The target was a ribbon-helix-helix domain-containing protein.

Target sequence (residues cited without a prefix): MIQGKEPREGAQSIAIDPFVSGFDMQLARPLSRSIRLNGFATCLRLERVYWEILGDMAQLNNCSINTLLSHVDREVHLRHGGVRNFSGLVRVVCVVHSLKEAGMEVVQRHWRETPQ

Starting antibody Fv (heavy chain H: and light chain L:, each numbered sequentially): VH: EVQLLESGGGLVQPGGSLRLSCAASGFTFSSFIMSWVRQAPGKGLEWVSSIDDDGENSYYADSVKGRFTISRDNSKNTLYLQMNSLRAEDTAVYYCARLQATASSSPPNQAVWGQGTTVTVSS VL: QAVLTQPASLSASPGASASLTCTLRSGISVFFPLIYWYQQKPGSPPQYLLRYRSDSSKQQGSGVPSRFSGSKDASANAGILLISGLQSEDEADYYCMISKNNISVFGGGTKLTVL

Modelled complex:
Amino acid sequence: MIQGKEPREGAQSIAIDPFVSGFDMQLARPLSRSIRLNGFATCLRLERVYWEILGDMAQLNNCSINTLLSHVDREVHLRHGGVRNFSGLVRVVCVVHSLKEAGMEVVQRHWRETPQ
Amino acid sequence: EVQLLESGGGLVQPGGSLRLSCAASGFTFSSFIMSWVRQAPGKGLEWVSSIDDDGENSYYADSVKGRFTISRDNSKNTLYLQMNSLRAEDTAVYYCARLQATASSSPPNQAVWGQGTTVTVSS
Amino acid sequence: QAVLTQPASLSASPGASASLTCTLRSGISVFFPLIYWYQQKPGSPPQYLLRYRSDSSKQQGSGVPSRFSGSKDASANAGILLISGLQSEDEADYYCMISKNNISVFGGGTKLTVL
Repeated sequence: MIQGKEPREGAQSIAIDPFVSGFDMQLARPLSRSIRLNGFATCLRLERVYWEILGDMAQLNNCSINTLLSHVDREVHLRHGGVRNFSGLVRVVCVVHSLKEAGMEVVQRHWRETPQ
Repeated sequence: EVQLLESGGGLVQPGGSLRLSCAASGFTFSSFIMSWVRQAPGKGLEWVSSIDDDGENSYYADSVKGRFTISRDNSKNTLYLQMNSLRAEDTAVYYCARLQATASSSPPNQAVWGQGTTVTVSS
Repeated sequence: QAVLTQPASLSASPGASASLTCTLRSGISVFFPLIYWYQQKPGSPPQYLLRYRSDSSKQQGSGVPSRFSGSKDASANAGILLISGLQSEDEADYYCMISKNNISVFGGGTKLTVL
């Protein structure tokens, strides 16, 4: 194969493009929902993709999103004394869930197997 | 042991009403989404309705929207289906079901079906 | 077009394998949903077999033999129930189901005959 020009130094091709064919910008749309957490009404604002992941998690547990989030809230209080940014925790929980569903053991294995 | 027992089926004229009940035992009823599924004679399974574990939200197949109402009483471990404006095509065996399973409990919770109750809509 | 399409019948010999398909309607990718499989014998209610999304997200029903397994065929946009080592008691109707936004849909069912 003959290339038309020699490569120029400093050019870098990023192999990952978040806007690869089929990316739906609606996944990034923030949505606020009224949620009951362990008896307390609150408003939770998350991007649509996280509500979809929460729906998947709720389905896997055969319960509502309210019940799922109440469980997360209760567990973080019991194990860690709570958290300042519950929305941030929920997003991290969604990401960890999605990585586990893809067959990845992110937290423990990633830290141990970082290349040197 | 997990059990679901339906009742309330019978013969009814078109335009009539019936209320089905499902008594649940052997599991924490209030923790699960519950469903009604029907099967017309010689036909396949048709999902009818589901209700969230806390009873706050209910969902319906298009074929029954506006005519059927699902409800639950978690204090009595009972699921209900109020069927109004019944039609001949509603004739079926009606199953109470916990359609979905979980892997997060010990032991894991399985999908479970009742024995069914027969509804016949005929002049 | 039905949301889930299953062939009405399938025949296979004892000891062979049967591959039961559950094809999703155009516009719904098989990649995302949990696909539930149920077995129903004449005169009995359905019984849960397994659910499958991927090899890392699946569950076998309690007491369901390991010769029953789930998979997906992305090129056919279909969920697959594979039954290996077919036995006469596997003769039954088989239904797939998916749920999205708490709306559930069953396929039409496949009658499996073991001859």

All structures and binding outcomes described here were predicted by computation, and none was measured experimentally.

## Design 1

Changing D to L at position H:53, in CDR-H2, gave a design far inferior by the score to the start, which remained the working design. The aspartate had rested against C63 and hydrogen-bonded to T67 and to both the side chain and backbone of S64. The variant could not be placed reliably, plausibly because a leucine side chain cannot form these bonds.

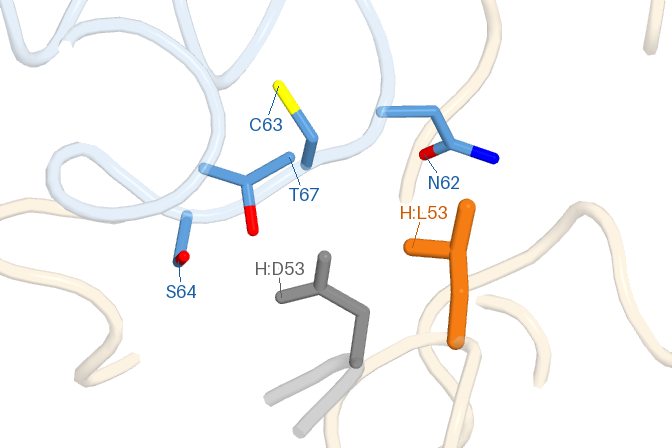
D to L at position H:53 beside N62, C63, S64 and T67, with the old side chain in gray, the new in orange and target residues in blue. These views use one predicted model apiece and draw its polar contacts as dashes; the description keeps to bonds found in a majority of the models.

## Design 2

With I to M at position H:33, in CDR-H1, the design was inferior by the score and was set aside. Isoleucine had lain against N62 and C63, its backbone hydrogen-bonded to that of N62. No dependable arrangement emerged for methionine, whose longer side chain may fit poorly where the backbones approach so closely.

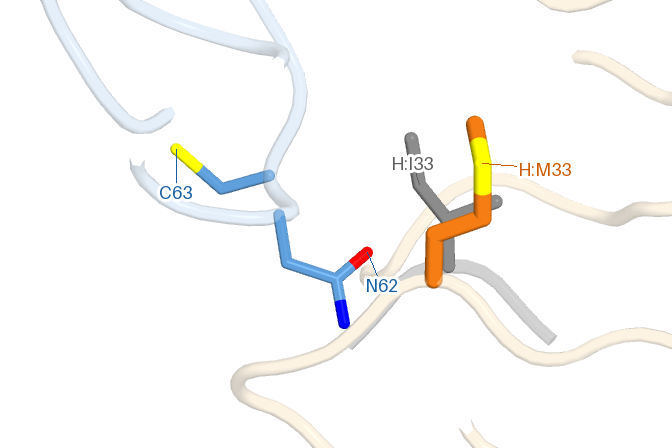
I to M at position H:33, with N62 and C63.

## Design 3

The change of S to E at position L:56, in CDR-L2, left the score about level and was not kept. Serine had donated a hydrogen bond to the backbone of E101, whereas glutamate found no lasting partner. That bond therefore appeared dispensable.

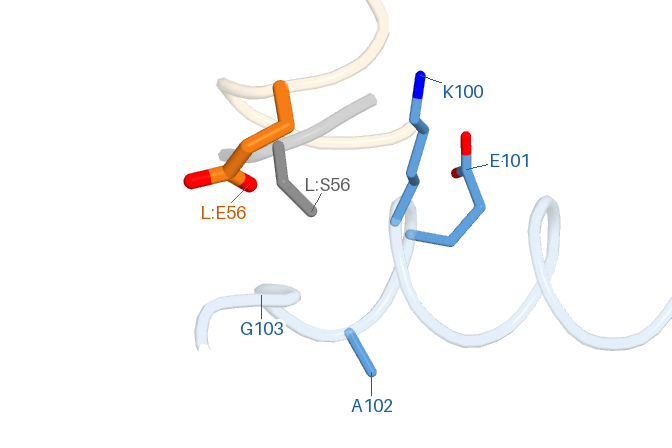
S to E at position L:56, near target residues K100 to G103.

## Design 4

A design carrying F to Y at position L:32, in CDR-L1, was comparable by the score to the working design, which stood. Neither ring engaged the target consistently, so the added hydroxyl probably had nothing to bond with there.

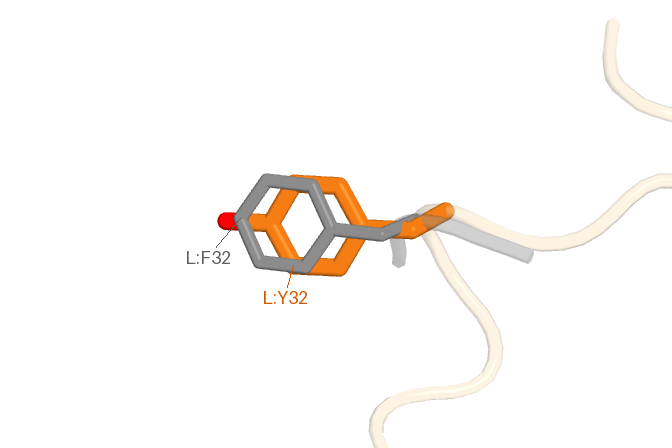
F to Y at position L:32, with no target residue near enough to be drawn.

## Design 5

Changing D to Q at position H:53 proved greatly inferior by the score. The aspartate's bonds to S64 and T67 gave way to an uncertain binding geometry. Since glutamine can form hydrogen bonds yet fared like leucine, the site seemed to need aspartate's short reach, its charge or both.

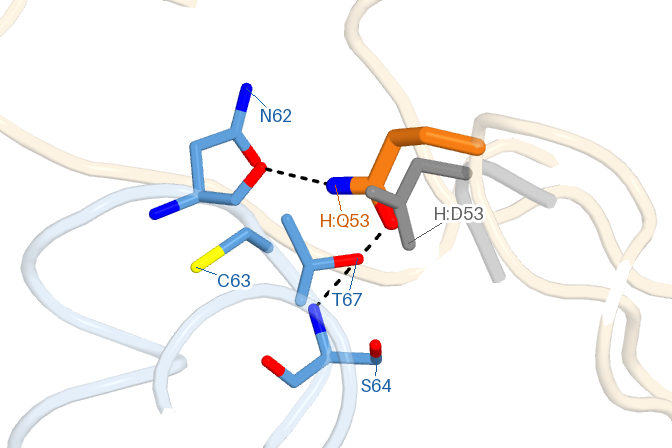
D to Q at position H:53, with N62, C63, S64 and T67.

## Design 6

The change of L to Y at position L:34, in CDR-L1, made the design far inferior by the score. Leucine had nestled against Q59 and L60, but the tyrosine variant yielded no trustworthy complex. A large, rigid ring may have crowded a patch suited to a smaller aliphatic group.

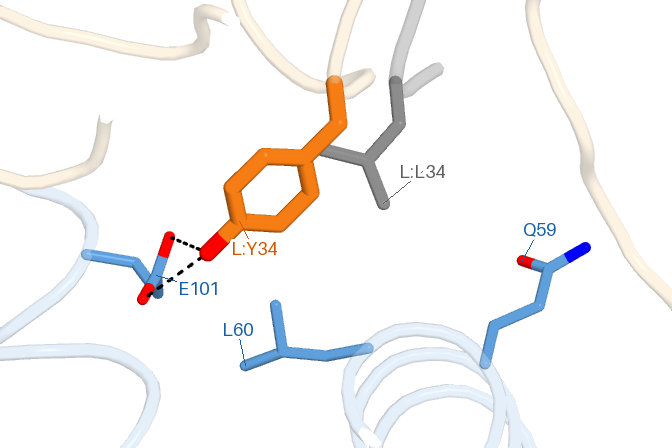
L to Y at position L:34, with Q59, L60 and E101.

## Design 7

Two changes, R to L at framework position L:51 and S to D at position L:54 in CDR-L2, were together markedly inferior by the score. The original residues had only grazed L60 and E101, respectively, and the variant's placement was unresolved. Removing a positive charge and adding a negative one near E101 may have been unfavorable, although neither change was tested alone.

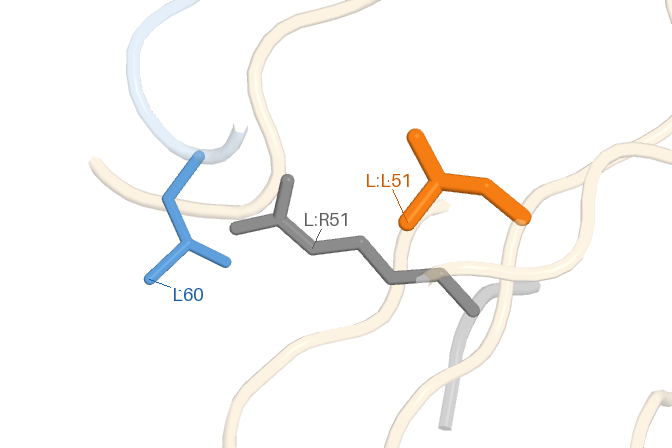
R to L at position L:51, beside L60.

## Design 8

By the score, D to S at position H:54, in CDR-H2, was far inferior to the working design. The aspartate had made only glancing contact with S64 and N66, and the serine variant could not be positioned with confidence. Such slight contacts did not explain so large a loss.

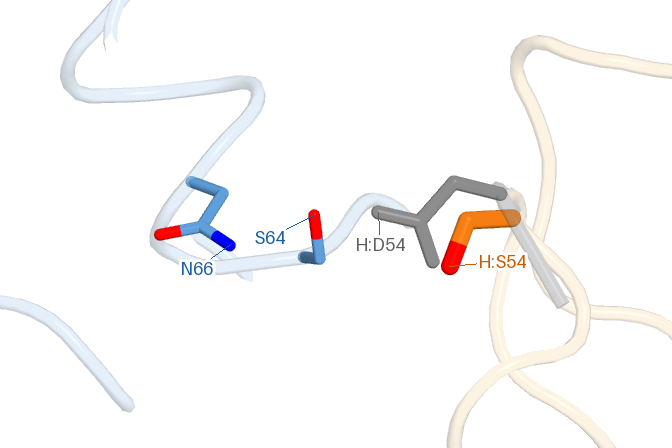
D to S at position H:54, with S64 and N66.

## Design 9

Changing S to K at position L:54 produced a roughly equivalent score and was not carried forward. Where serine had merely brushed E101, lysine lay against it and hydrogen-bonded to its backbone. However, H-bonds from L:S56 and L:S57 to E101 disappeared, suggesting that one set of contacts had been traded for another.

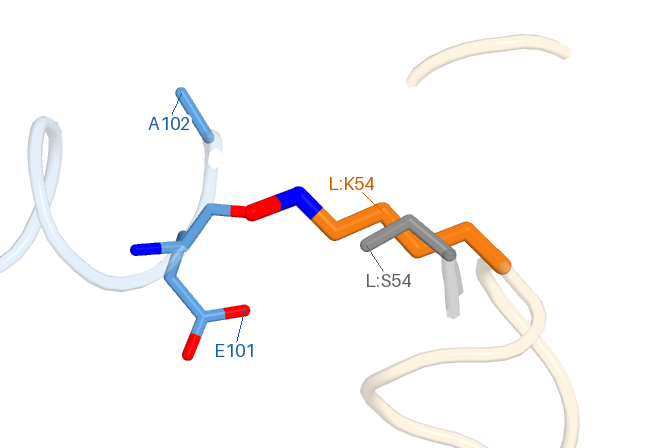
S to K at position L:54, with E101 and A102.

## Design 10

Combining I to Q at position H:33 with R to Q at position L:53, in CDR-L2, gave a greatly inferior score. H:I33 had contacted N62 and C63, while L:R53 had formed salt bridges with D56 and E101. No reliable complex was obtained. Neutral glutamine cannot replace those bridges, but the longer side chain at H:33 may also have contributed.

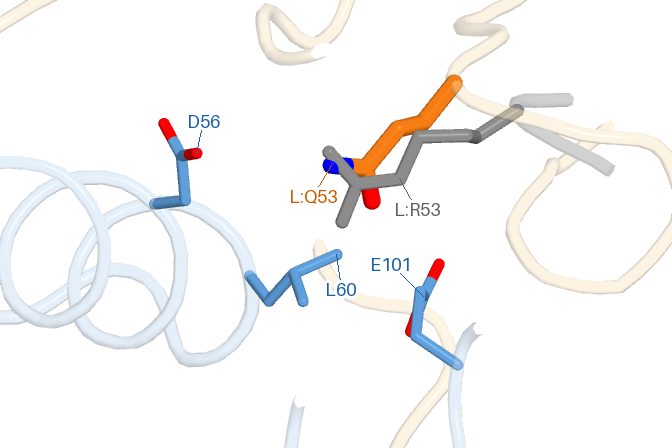
R to Q at position L:53, with D56, L60 and E101.

## Design 11

The design with S to Y at position H:31, in CDR-H1, and R to T at position L:53 was also far inferior by the score. H:S31 had lightly touched N62 and C63, and the new residues' contacts could not be established. Loss of the arginine's bridges to D56 and E101 was again a plausible cause, though inseparable from the added bulk of tyrosine.

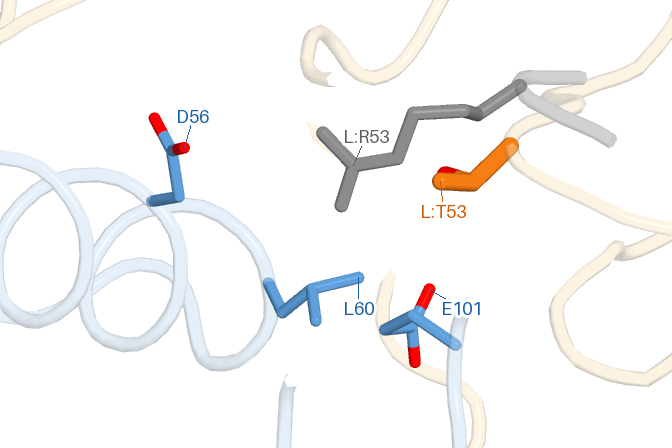
R to T at position L:53, with D56, L60 and E101.

## Design 12

A markedly inferior score followed the change of D to H at position H:54. The aspartate's marginal contacts with S64 and N66 offered little explanation, and the histidine variant had no well-defined placement. Because a smaller and a larger replacement both fared badly, the negative charge or an effect on loop shape may have mattered.

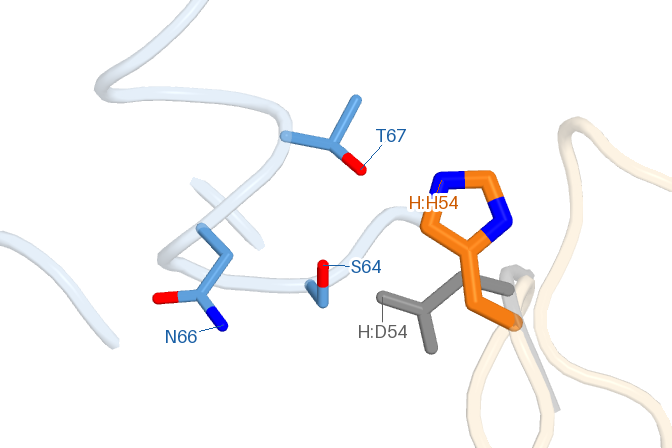
D to H at position H:54, with S64, N66 and T67.

## Design 13

Pairing T to N at position H:102, in CDR-H3, with L to M at position L:34 left the design far inferior by the score. Threonine had sat against N61, and leucine against Q59 and L60, but the variant's geometry was uncertain. Either change could have disturbed the fit along this helical stretch.

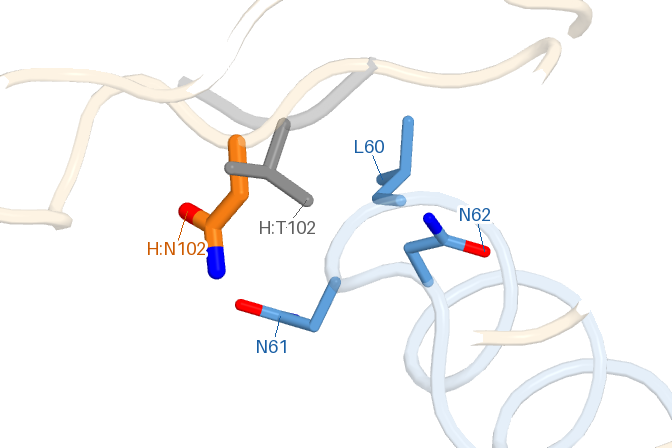
T to N at position H:102, with L60, N61 and N62.

## Design 14

Changing S to K at position L:56 made little difference to the score, so the starting sequence was still the working design. Lysine leaned on G103 in place of serine's bond to the E101 backbone. Tolerance of either charge suggested a permissive position at the interface's edge.

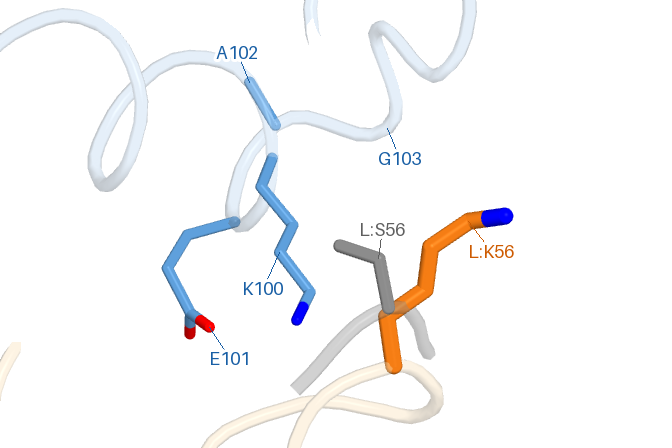
S to K at position L:56, near target residues K100 to G103.

## Design 15

Two CDR-H3 changes, R to Y at position H:98 and Q to P at position H:100, were jointly superior by the score and entered the working design. Tyrosine, like the arginine before it, only skimmed N62. Proline gave up glutamine's packing with Q59 and N62 for faint contact with L60 and N62.

New hydrogen bonds appeared elsewhere, linking the backbones of H:I33 and H:L99 to N62, and L:Y36 to Q59. The pair may thus have acted indirectly, settling the loops around the target's amide side chains, although neither change could be credited alone.

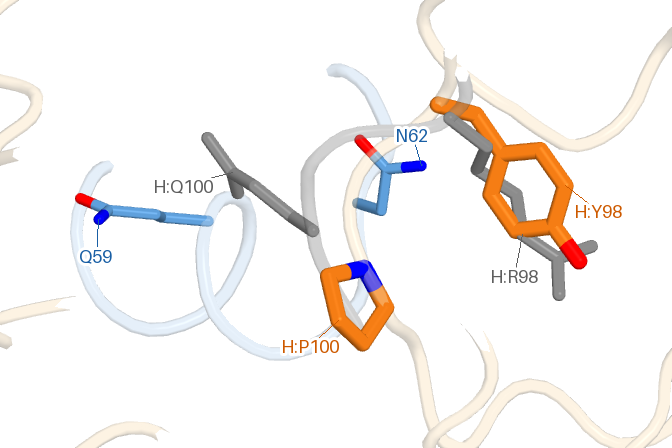
Q to P at position H:100 and R to Y at position H:98, with Q59 and N62.

## Design 16

On this background, I to N at position H:33 was superior by the score and was retained. Asparagine preserved the backbone bonds to N62 and the close fit with N62 and C63, and added a hydrogen bond to the backbone of C63. Being shorter than methionine or glutamine, it may have supplied a polar group without crowding the loop.

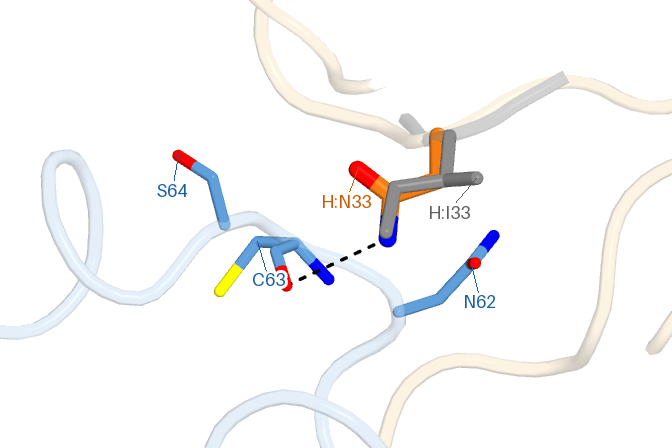
I to N at position H:33, with N62, C63 and S64.

## Design 17

The change of P to R at position H:100 yielded a design superior by the score, which became the working design. Proline had scarcely reached N62, whereas arginine lay against Q59, and its long side chain may have restored useful packing there. The bond from H:N33 to the C63 backbone was lost, so that bond was apparently not essential.

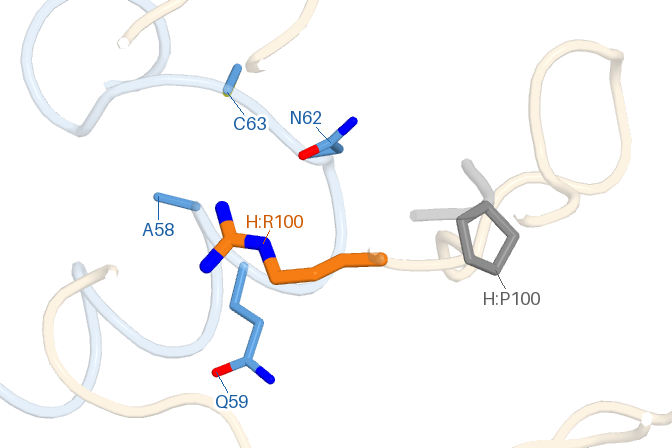
P to R at position H:100, with the previous binder overlaid on the new pose beside A58, Q59, N62 and C63.

## The resulting design and the target's preferences

Design 17 was the best overall, far superior to the start by the score and with a confidently predicted interface. Its net changes were I to N at position H:33, R to Y at position H:98 and Q to R at position H:100.

Final sequence: VH: EVQLLESGGGLVQPGGSLRLSCAASGFTFSSFNMSWVRQAPGKGLEWVSSIDDDGENSYYADSVKGRFTISRDNSKNTLYLQMNSLRAEDTAVYYCAYLRATASSSPPNQAVWGQGTTVTVSS VL: QAVLTQPASLSASPGASASLTCTLRSGISVFFPLIYWYQQKPGSPPQYLLRYRSDSSKQQGSGVPSRFSGSKDASANAGILLISGLQSEDEADYYCMISKNNISVFGGGTKLTVL

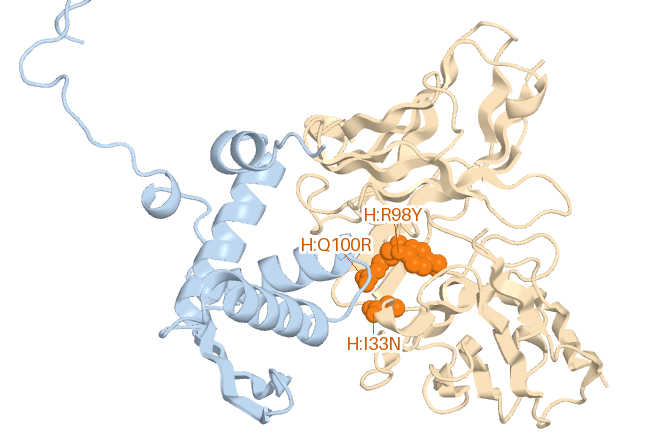
The final complex, with the target in pale blue, the binder in pale orange and side chains differing from the start as orange spheres.

The predictions favored short, polar side chains against the target loop from N62 to S64. H:N33 held N62 through its backbone, while H:D53 hydrogen-bonded to S64 and T67 and H:D52 adjoined S64. The aromatic residues H:F32 and H:Y98 provided further packing around N62.

Along the neighboring helix, the preferred binder placed the long H:R100 against Q59, the aliphatic L:L34 against Q59 and L60, and the small H:T102 against L60 through N62. L:Y36 hydrogen-bonded to Q59, and H:A103 paired its backbone with that of L60. Acidic target residues were met by positive charge, with L:R53 bridging D56 and E101 and L:K100 pairing with E52.

The predictions disfavored replacing the aspartates at H:53 and H:54, despite the latter's sparse contacts, and introducing methionine at H:33 or tyrosine at L:34. Removing L:R53 also appeared costly, although it was examined only alongside other changes. The changes at L:32 and L:56, and lysine at L:54, were tolerated without benefit. All gains in predicted binding came from heavy-chain positions facing Q59, N62 and C63.